# Mutating a nanobody against a MerR family regulator

The target is a MerR family transcriptional regulator from Gammaproteobacteria, possibly a single domain of it.

Target sequence: MLSRLISRAIIVASLFLSCSSFAAEYDENTVWIDVRPARDFRKGHIEGAINIFHGDIGHKIFQSITDVFKEVHIYDGNNGTFAGLSLEMLMEMGFQEVINEGGYESLLIKLGLSDN

Starting nanobody, numbered sequentially along the chain: QVQLVESGGGLVQAGGSLRLSCAVSGRTSSIQYAGWFRQAPGKEREFVATIRWSDGSPLYADSVKGRFTISRDTAKNMVFLQMNSLKIEDTALYYCAVARLRYSDSNPYPTAKWYWGQGTQVTVSS

The predicted pose of the binder on its target:
């Protein structure tokens, strides 16, 4: 779960002016949630996304994400409806920034990710 | 832009009560939730309570259930936290916050984001 996050060293005292560390650290402060059924997730998903079925968000989210200050990107299997409902629940629970990315297939097109 | 100003913090003996107030100004027409968060020295910021702006439905952290009550006044754009049966562990800087939905030209779906005040100190002594 955390193994894909920490590939780049964050603080090096000898690099007082390195901007690339901050950009990488900022990019690593995001998490993607796929709220589709597990079978759809297994057929293909955004690389690194965590699968939590939308009906389970409220009671399972803290098993996966304990830091409410991460930027959350959430998508579903249709038109963003279930991602939107999940977003509302996460907002109520204090997640500081949650982005509804819409449906998986349209998201792939938007991101230029056509397969694999 | 939203501005939030907390008041009502102070020093109180354990077992006592305190009422926090928060005035929300600026772009208030799109508030979805309001809430209180707190941070004790050396600890991470934590959720205390949220309230749905539209119908007043609250949600509480387990540590404050039965002791704290969140409320809001939509006409005056005020948020309140009534804190009863205070414990030493409740000592913290308390932040008022509101959540809004935002839309951008590049994403037809909304983003939810919380905006914070500067905080008011609550200190509970034995």

All structures and binding outcomes here are computed predictions, not measurements.

## 1. What happens with A to F at position 112 and W to D at position 114?

In the binder's CDR3, A112 touches target L87 and M91, while W114 hydrogen-bonds to the target backbone at M91, F95 and Q96. Computed binding goes down sharply, with no reliable placement of the binder. Phenylalanine may be too large, and aspartate probably cannot replace tryptophan's broad surface.

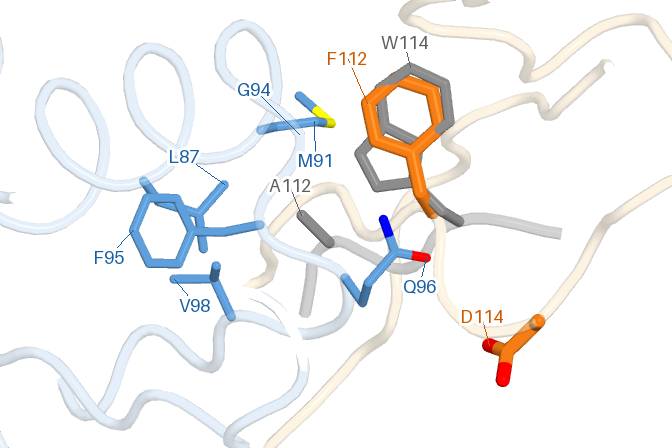
A to F at position 112 and W to D at position 114, overlaid on the earlier pose, with old side chains gray, new ones orange and target residues, including M91 and Q96, blue. The close-ups each come from a single predicted structure, whose polar contacts are dashed; some don't hold up in repeat predictions, and the text doesn't count them.

## 2. How do Y to K at position 33 and R to Y at position 52 fare?

Y33 in CDR1 lies against target E88, M91 and E92, and R52 in CDR2 forms a salt bridge with that E92. The variant comes out far behind in the prediction, its docking uncertain. Lysine's charge suits glutamates, but may not make up for the lost ring and salt bridge.

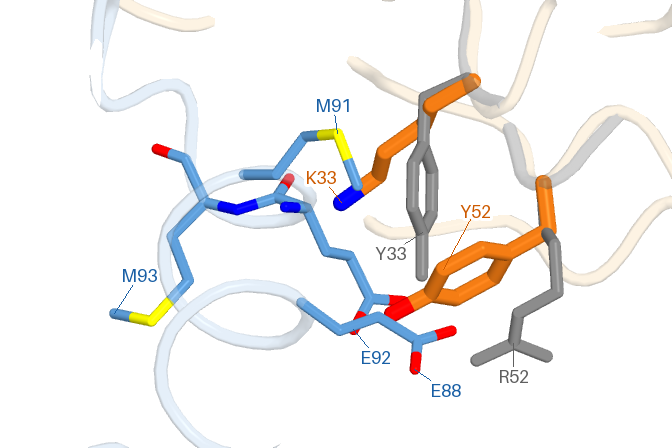
Y to K at position 33 and R to Y at position 52, overlaid on the earlier pose near target E88 and E92.

## 3. What about L to Q at position 59 and Y to W at position 109?

L59 in CDR2 touches target E92, and Y109 in CDR3 meets target N79 and N100 through G102. The pair underperforms badly in silico and yields no trustworthy complex. Tryptophan may fit poorly against these target loops, though either mutation could be responsible.

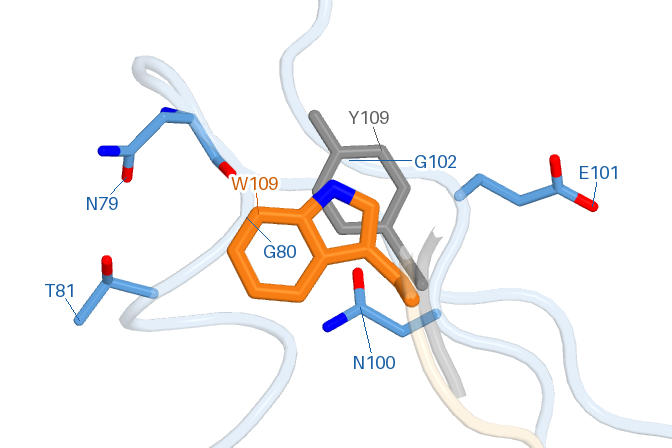
Y to W at position 109, beside target N79 and N100.

## 4. What follows from L to F at position 101 and Y to F at position 109?

In CDR3, L101 touches target M91, and Y109 rests by target N79 and N100. Computed binding drops steeply. F101 meets target L87 instead, while F109 keeps its neighbors and adds target G80. Binder Q32 and A99 lose target M91, and binder P110 loses its backbone hydrogen bond, suggesting that added bulk displaces the loops.

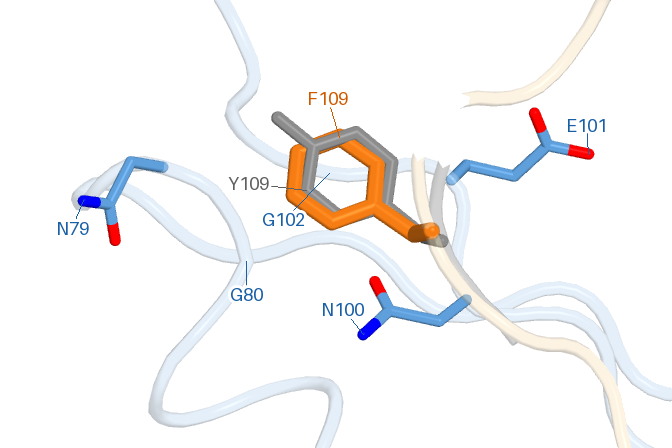
Y to F at position 109, with target N79, G80 and N100.

## 5. What do N to E at position 107 and T to M at position 111 do?

In CDR3, N107 hydrogen-bonds to the backbone of target N100, and T111 touches target I99. This step is computed to be strongly unfavorable, leaving the binding geometry unresolved. The longer side chains may disturb CDR3's alignment with this target strand.

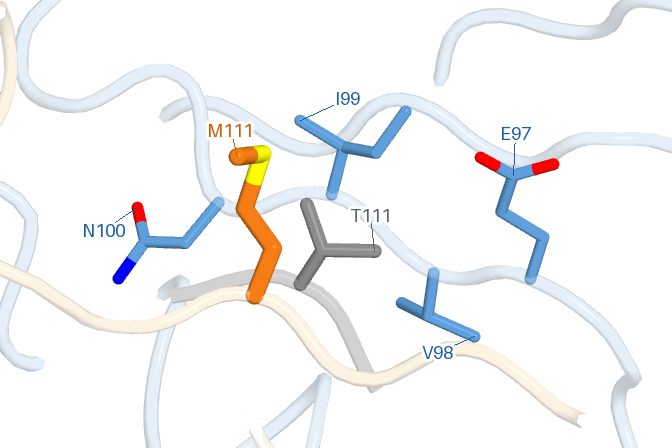
T to M at position 111, alongside target E97 through N100.

## 6. How about R to N at position 52 and R to Q at position 100?

Binder R52 pairs with target E92, whereas R100 in CDR3 has no lasting target contact. The variant comes out ahead in the prediction and becomes the running best. Neither new residue holds a steady contact, but framework F47 now reaches target M93. The contacts do not clearly explain the gain.

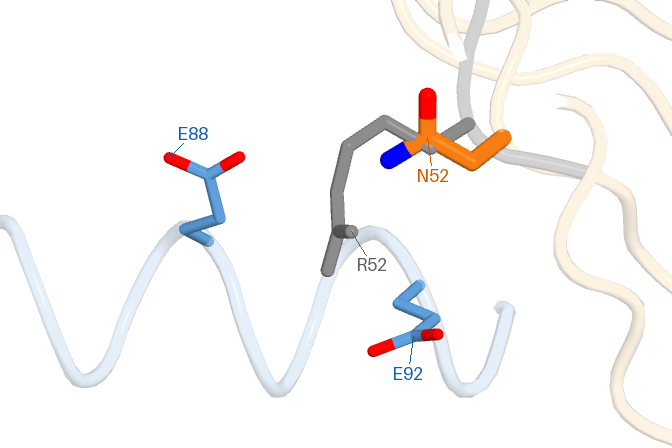
R to N at position 52, near target E88 and E92.

## 7. What comes of Y to I at position 33 and T to S at position 111?

Binder Y33 now touches target M91 and E92, and binder T111 meets target I99. The mutations are predicted to diminish binding greatly. Both replacements keep those partners, but binder Q32 and A99 lose target M91, and binder P110 loses its hydrogen bond to target N100. The loops may have shifted.

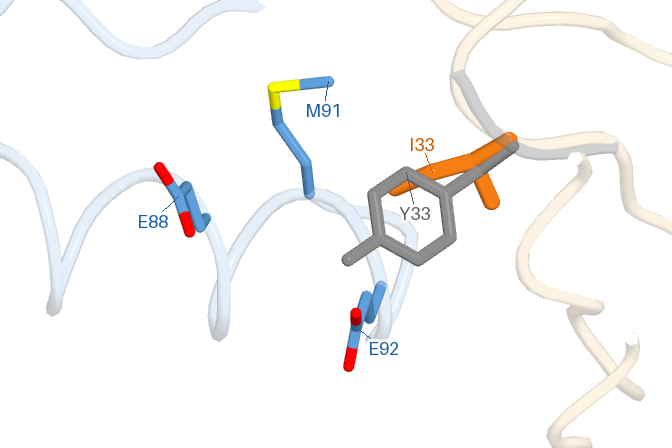
Y to I at position 33 near target M91 and E92, with the old binder overlaid on the new pose.

## 8. Where do Q to R at position 32 and Y to N at position 33 lead?

Both CDR1 residues touch target M91, and Y33 also meets target E92. Computed binding goes up, and both mutations carry forward. R32 keeps the methionine contact and adds a salt bridge to target E88, while N33 touches only target E92. Charge pairing plausibly outweighs the lost packing, including that of binder F47 against target M93.

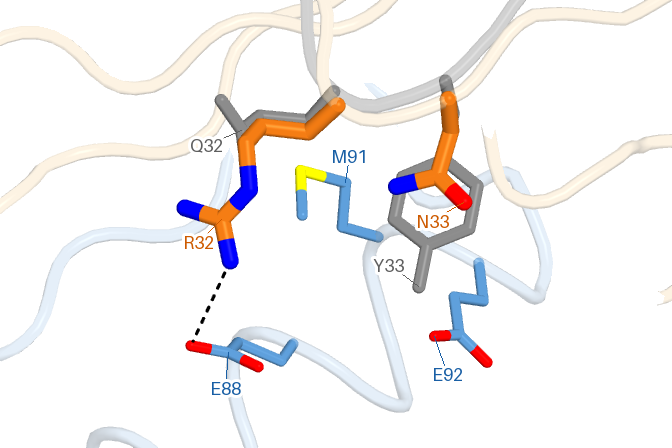
Q to R at position 32 and Y to N at position 33, with target E88, M91 and E92.

## 9. What happens with N to V at position 33 and A to V at position 112?

Binder N33 touches target E92. Binder A112 meets target L87 and M91 and shares a backbone hydrogen bond with target V98. The pair outperforms the running best in silico and replaces it.

Both valines touch target M91, and binder F37, L59 and L101 gain target F69, F62 and E88, respectively. CDR3 loses its hydrogen bonds to target V98 and N100, so better nonpolar packing probably compensates.

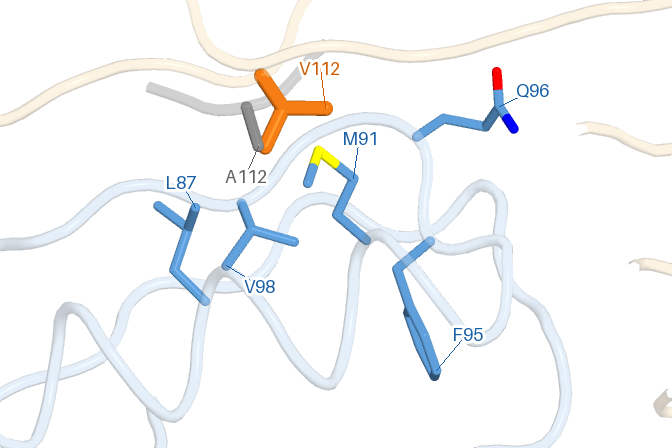
A to V at position 112, among target L87, M91 and V98.

## 10. How do A to M at position 99 and P to I at position 110 fare?

In CDR3, A99 touches target M91, and P110 grazes target L87. Computed binding falls heavily, and no dependable arrangement emerges. Methionine may overcrowd the site, or losing proline may loosen the loop.

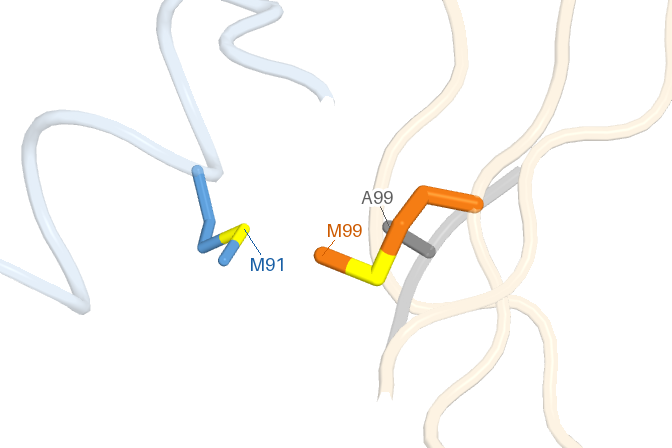
A to M at position 99, beside target M91.

## 11. What about V to F at position 33 and Q to V at position 100?

Binder V33 contacts target M91 and E92, while binder Q100 only brushes that methionine. The variant lands far behind in the prediction. The new residues keep the same partners, but binder F37 and L59 lose target F69 and F62. The bulkier side chain at 33 may tilt the binder.

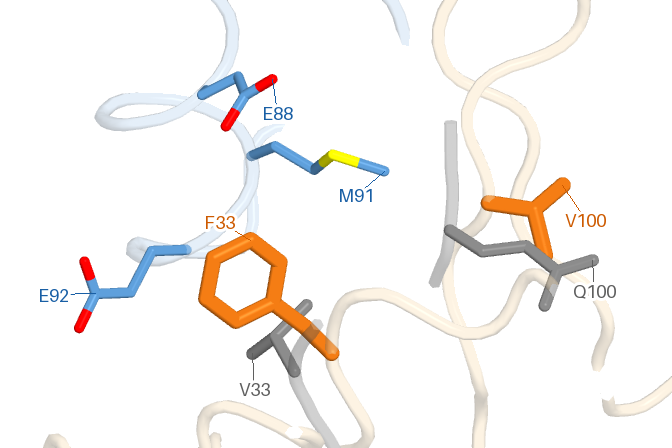
V to F at position 33 and Q to V at position 100, near target M91 and E92.

## 12. What do R to P at position 32 and L to I at position 59 do?

Binder R32 now forms salt bridges with target E88 and E92 and touches M91. Binder L59 lies against target F62 and M93. This step is computed to be unfavorable. P32 retains only target M91 and I59 only target M93, and binder L101 loses target E88. Despite added framework contacts, proline may constrain CDR1 unhelpfully.

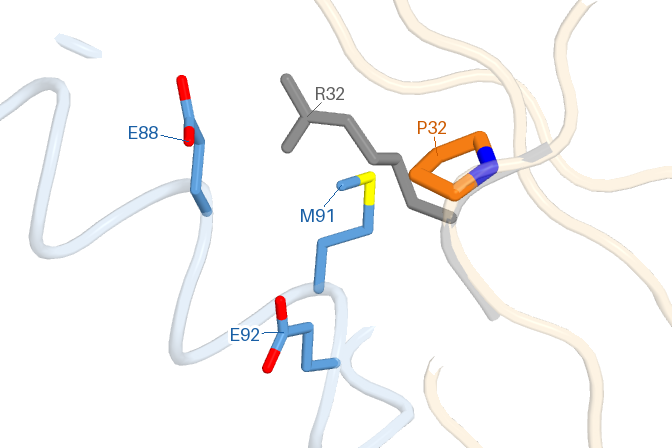
R to P at position 32, with target E88, M91 and E92.

## 13. What follows from R to M at position 32 and N to S at position 52?

Binder R32 pairs with target E88 and E92, and binder N52 skims the latter. Computed binding is about level, so the running best stays. M32 touches target E88 and M91, and S52 hydrogen-bonds to target E92. Either these contacts offset the salt bridges, or the bridges contribute little.

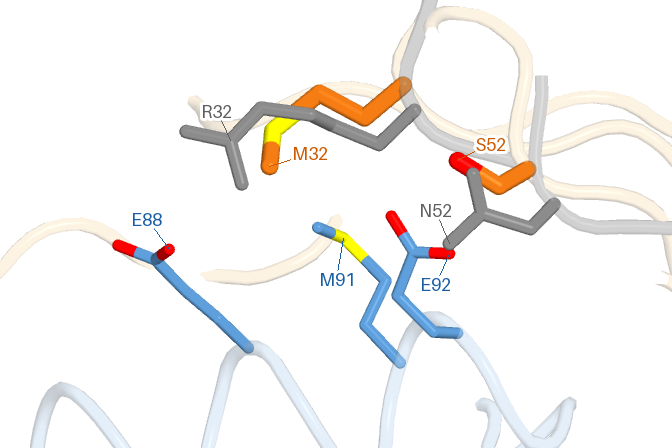
R to M at position 32 and N to S at position 52, facing target E88, M91 and E92.

## 14. How about R to S at position 32 and L to Y at position 59?

Binder R32 engages target E88, M91 and E92, and binder L59 meets target F62 and M93. The prediction is roughly a tie, and neither mutation is kept. S32 touches target M91, and Y59 touches target E92 and M93. New contacts from binder F47 to target V68 and binder N52 to target E92 may compensate for the lost charge.

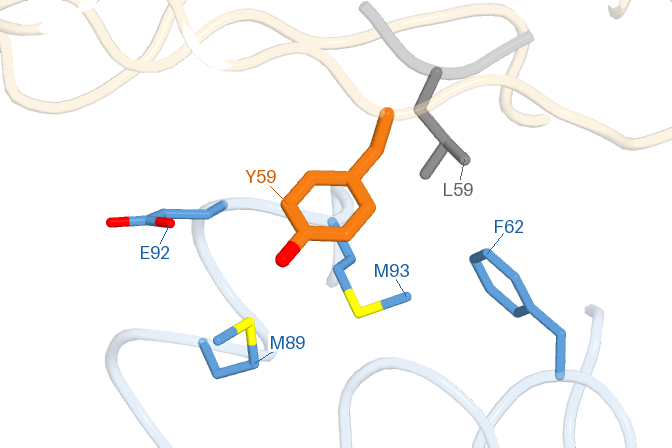
L to Y at position 59, near target F62, E92 and M93.

## 15. Where do R to P at position 32 and T to R at position 50 lead?

Binder R32 bridges to target E88 and E92, while T50 in CDR2 lightly contacts target E92 through G94. The variant underperforms severely in silico and cannot be placed reliably. The loss exceeds that in step 12, which shares the proline, hinting that arginine crowds position 50.

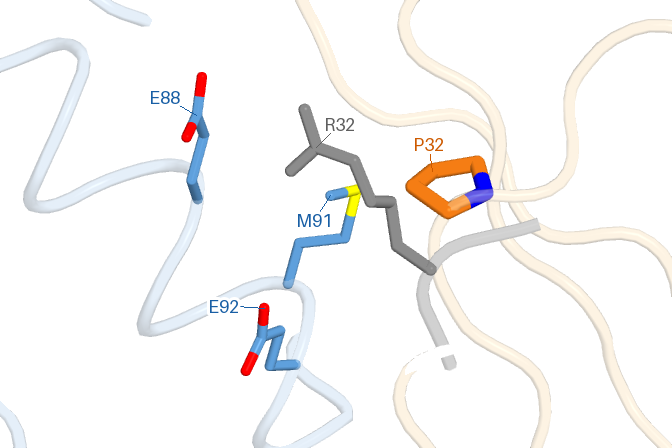
R to P at position 32, beside target E88, M91 and E92.

## 16. What comes of A to Q at position 99 and Y to L at position 109?

Binder A99 touches target M91. Binder Y109 hydrogen-bonds to the backbone of target N79 and rests against target G80, N100 and G102. The pair is predicted to diminish binding sharply, with no clear docking. Leucine lacks tyrosine's ring and hydroxyl, and glutamine may be too long for position 99.

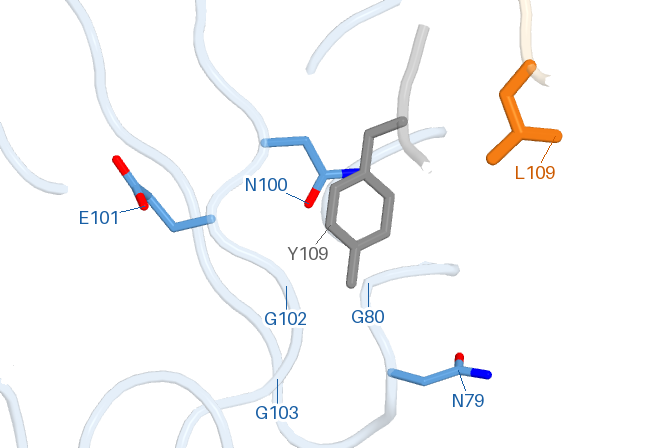
Y to L at position 109, overlaid on the earlier pose near target N79, G80 and N100.

## Which design is best overall, and what does this target want?

The design from step 9 is best, far ahead of the start in the prediction. It carries Q to R at position 32, Y to V at 33, R to N at 52, R to Q at 100 and A to V at 112.

Final sequence: QVQLVESGGGLVQAGGSLRLSCAVSGRTSSIRVAGWFRQAPGKEREFVATINWSDGSPLYADSVKGRFTISRDTAKNMVFLQMNSLKIEDTALYYCAVAQLRYSDSNPYPTVKWYWGQGTQVTVSS

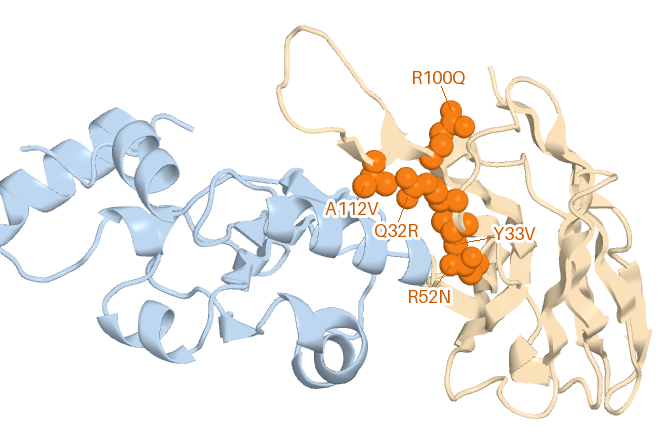
The final complex, with the target pale blue, the binder pale orange and side chains that differ from the start as orange spheres.

The predictions favor surrounding target M91 with modest nonpolar side chains: binder V33, A99, L101 and V112. Binder R32 complements target E88 and E92, although methionine or serine does about as well alongside a second mutation.

The favored design also keeps binder Y109 against the target loops at N79 and G102, and binder W114 along target G94 through Q96. Framework F37, R45 and W116 gather around target F69, while binder L59 covers target F62 and M93.

Mutations come in pairs here, so individual effects remain inferences. With that caution, the predictions disfavor larger residues at binder positions 50, 99 and 101, proline at 32, phenylalanine in place of the small residues at 33 or 112, and the tested replacements of Y109 and W114.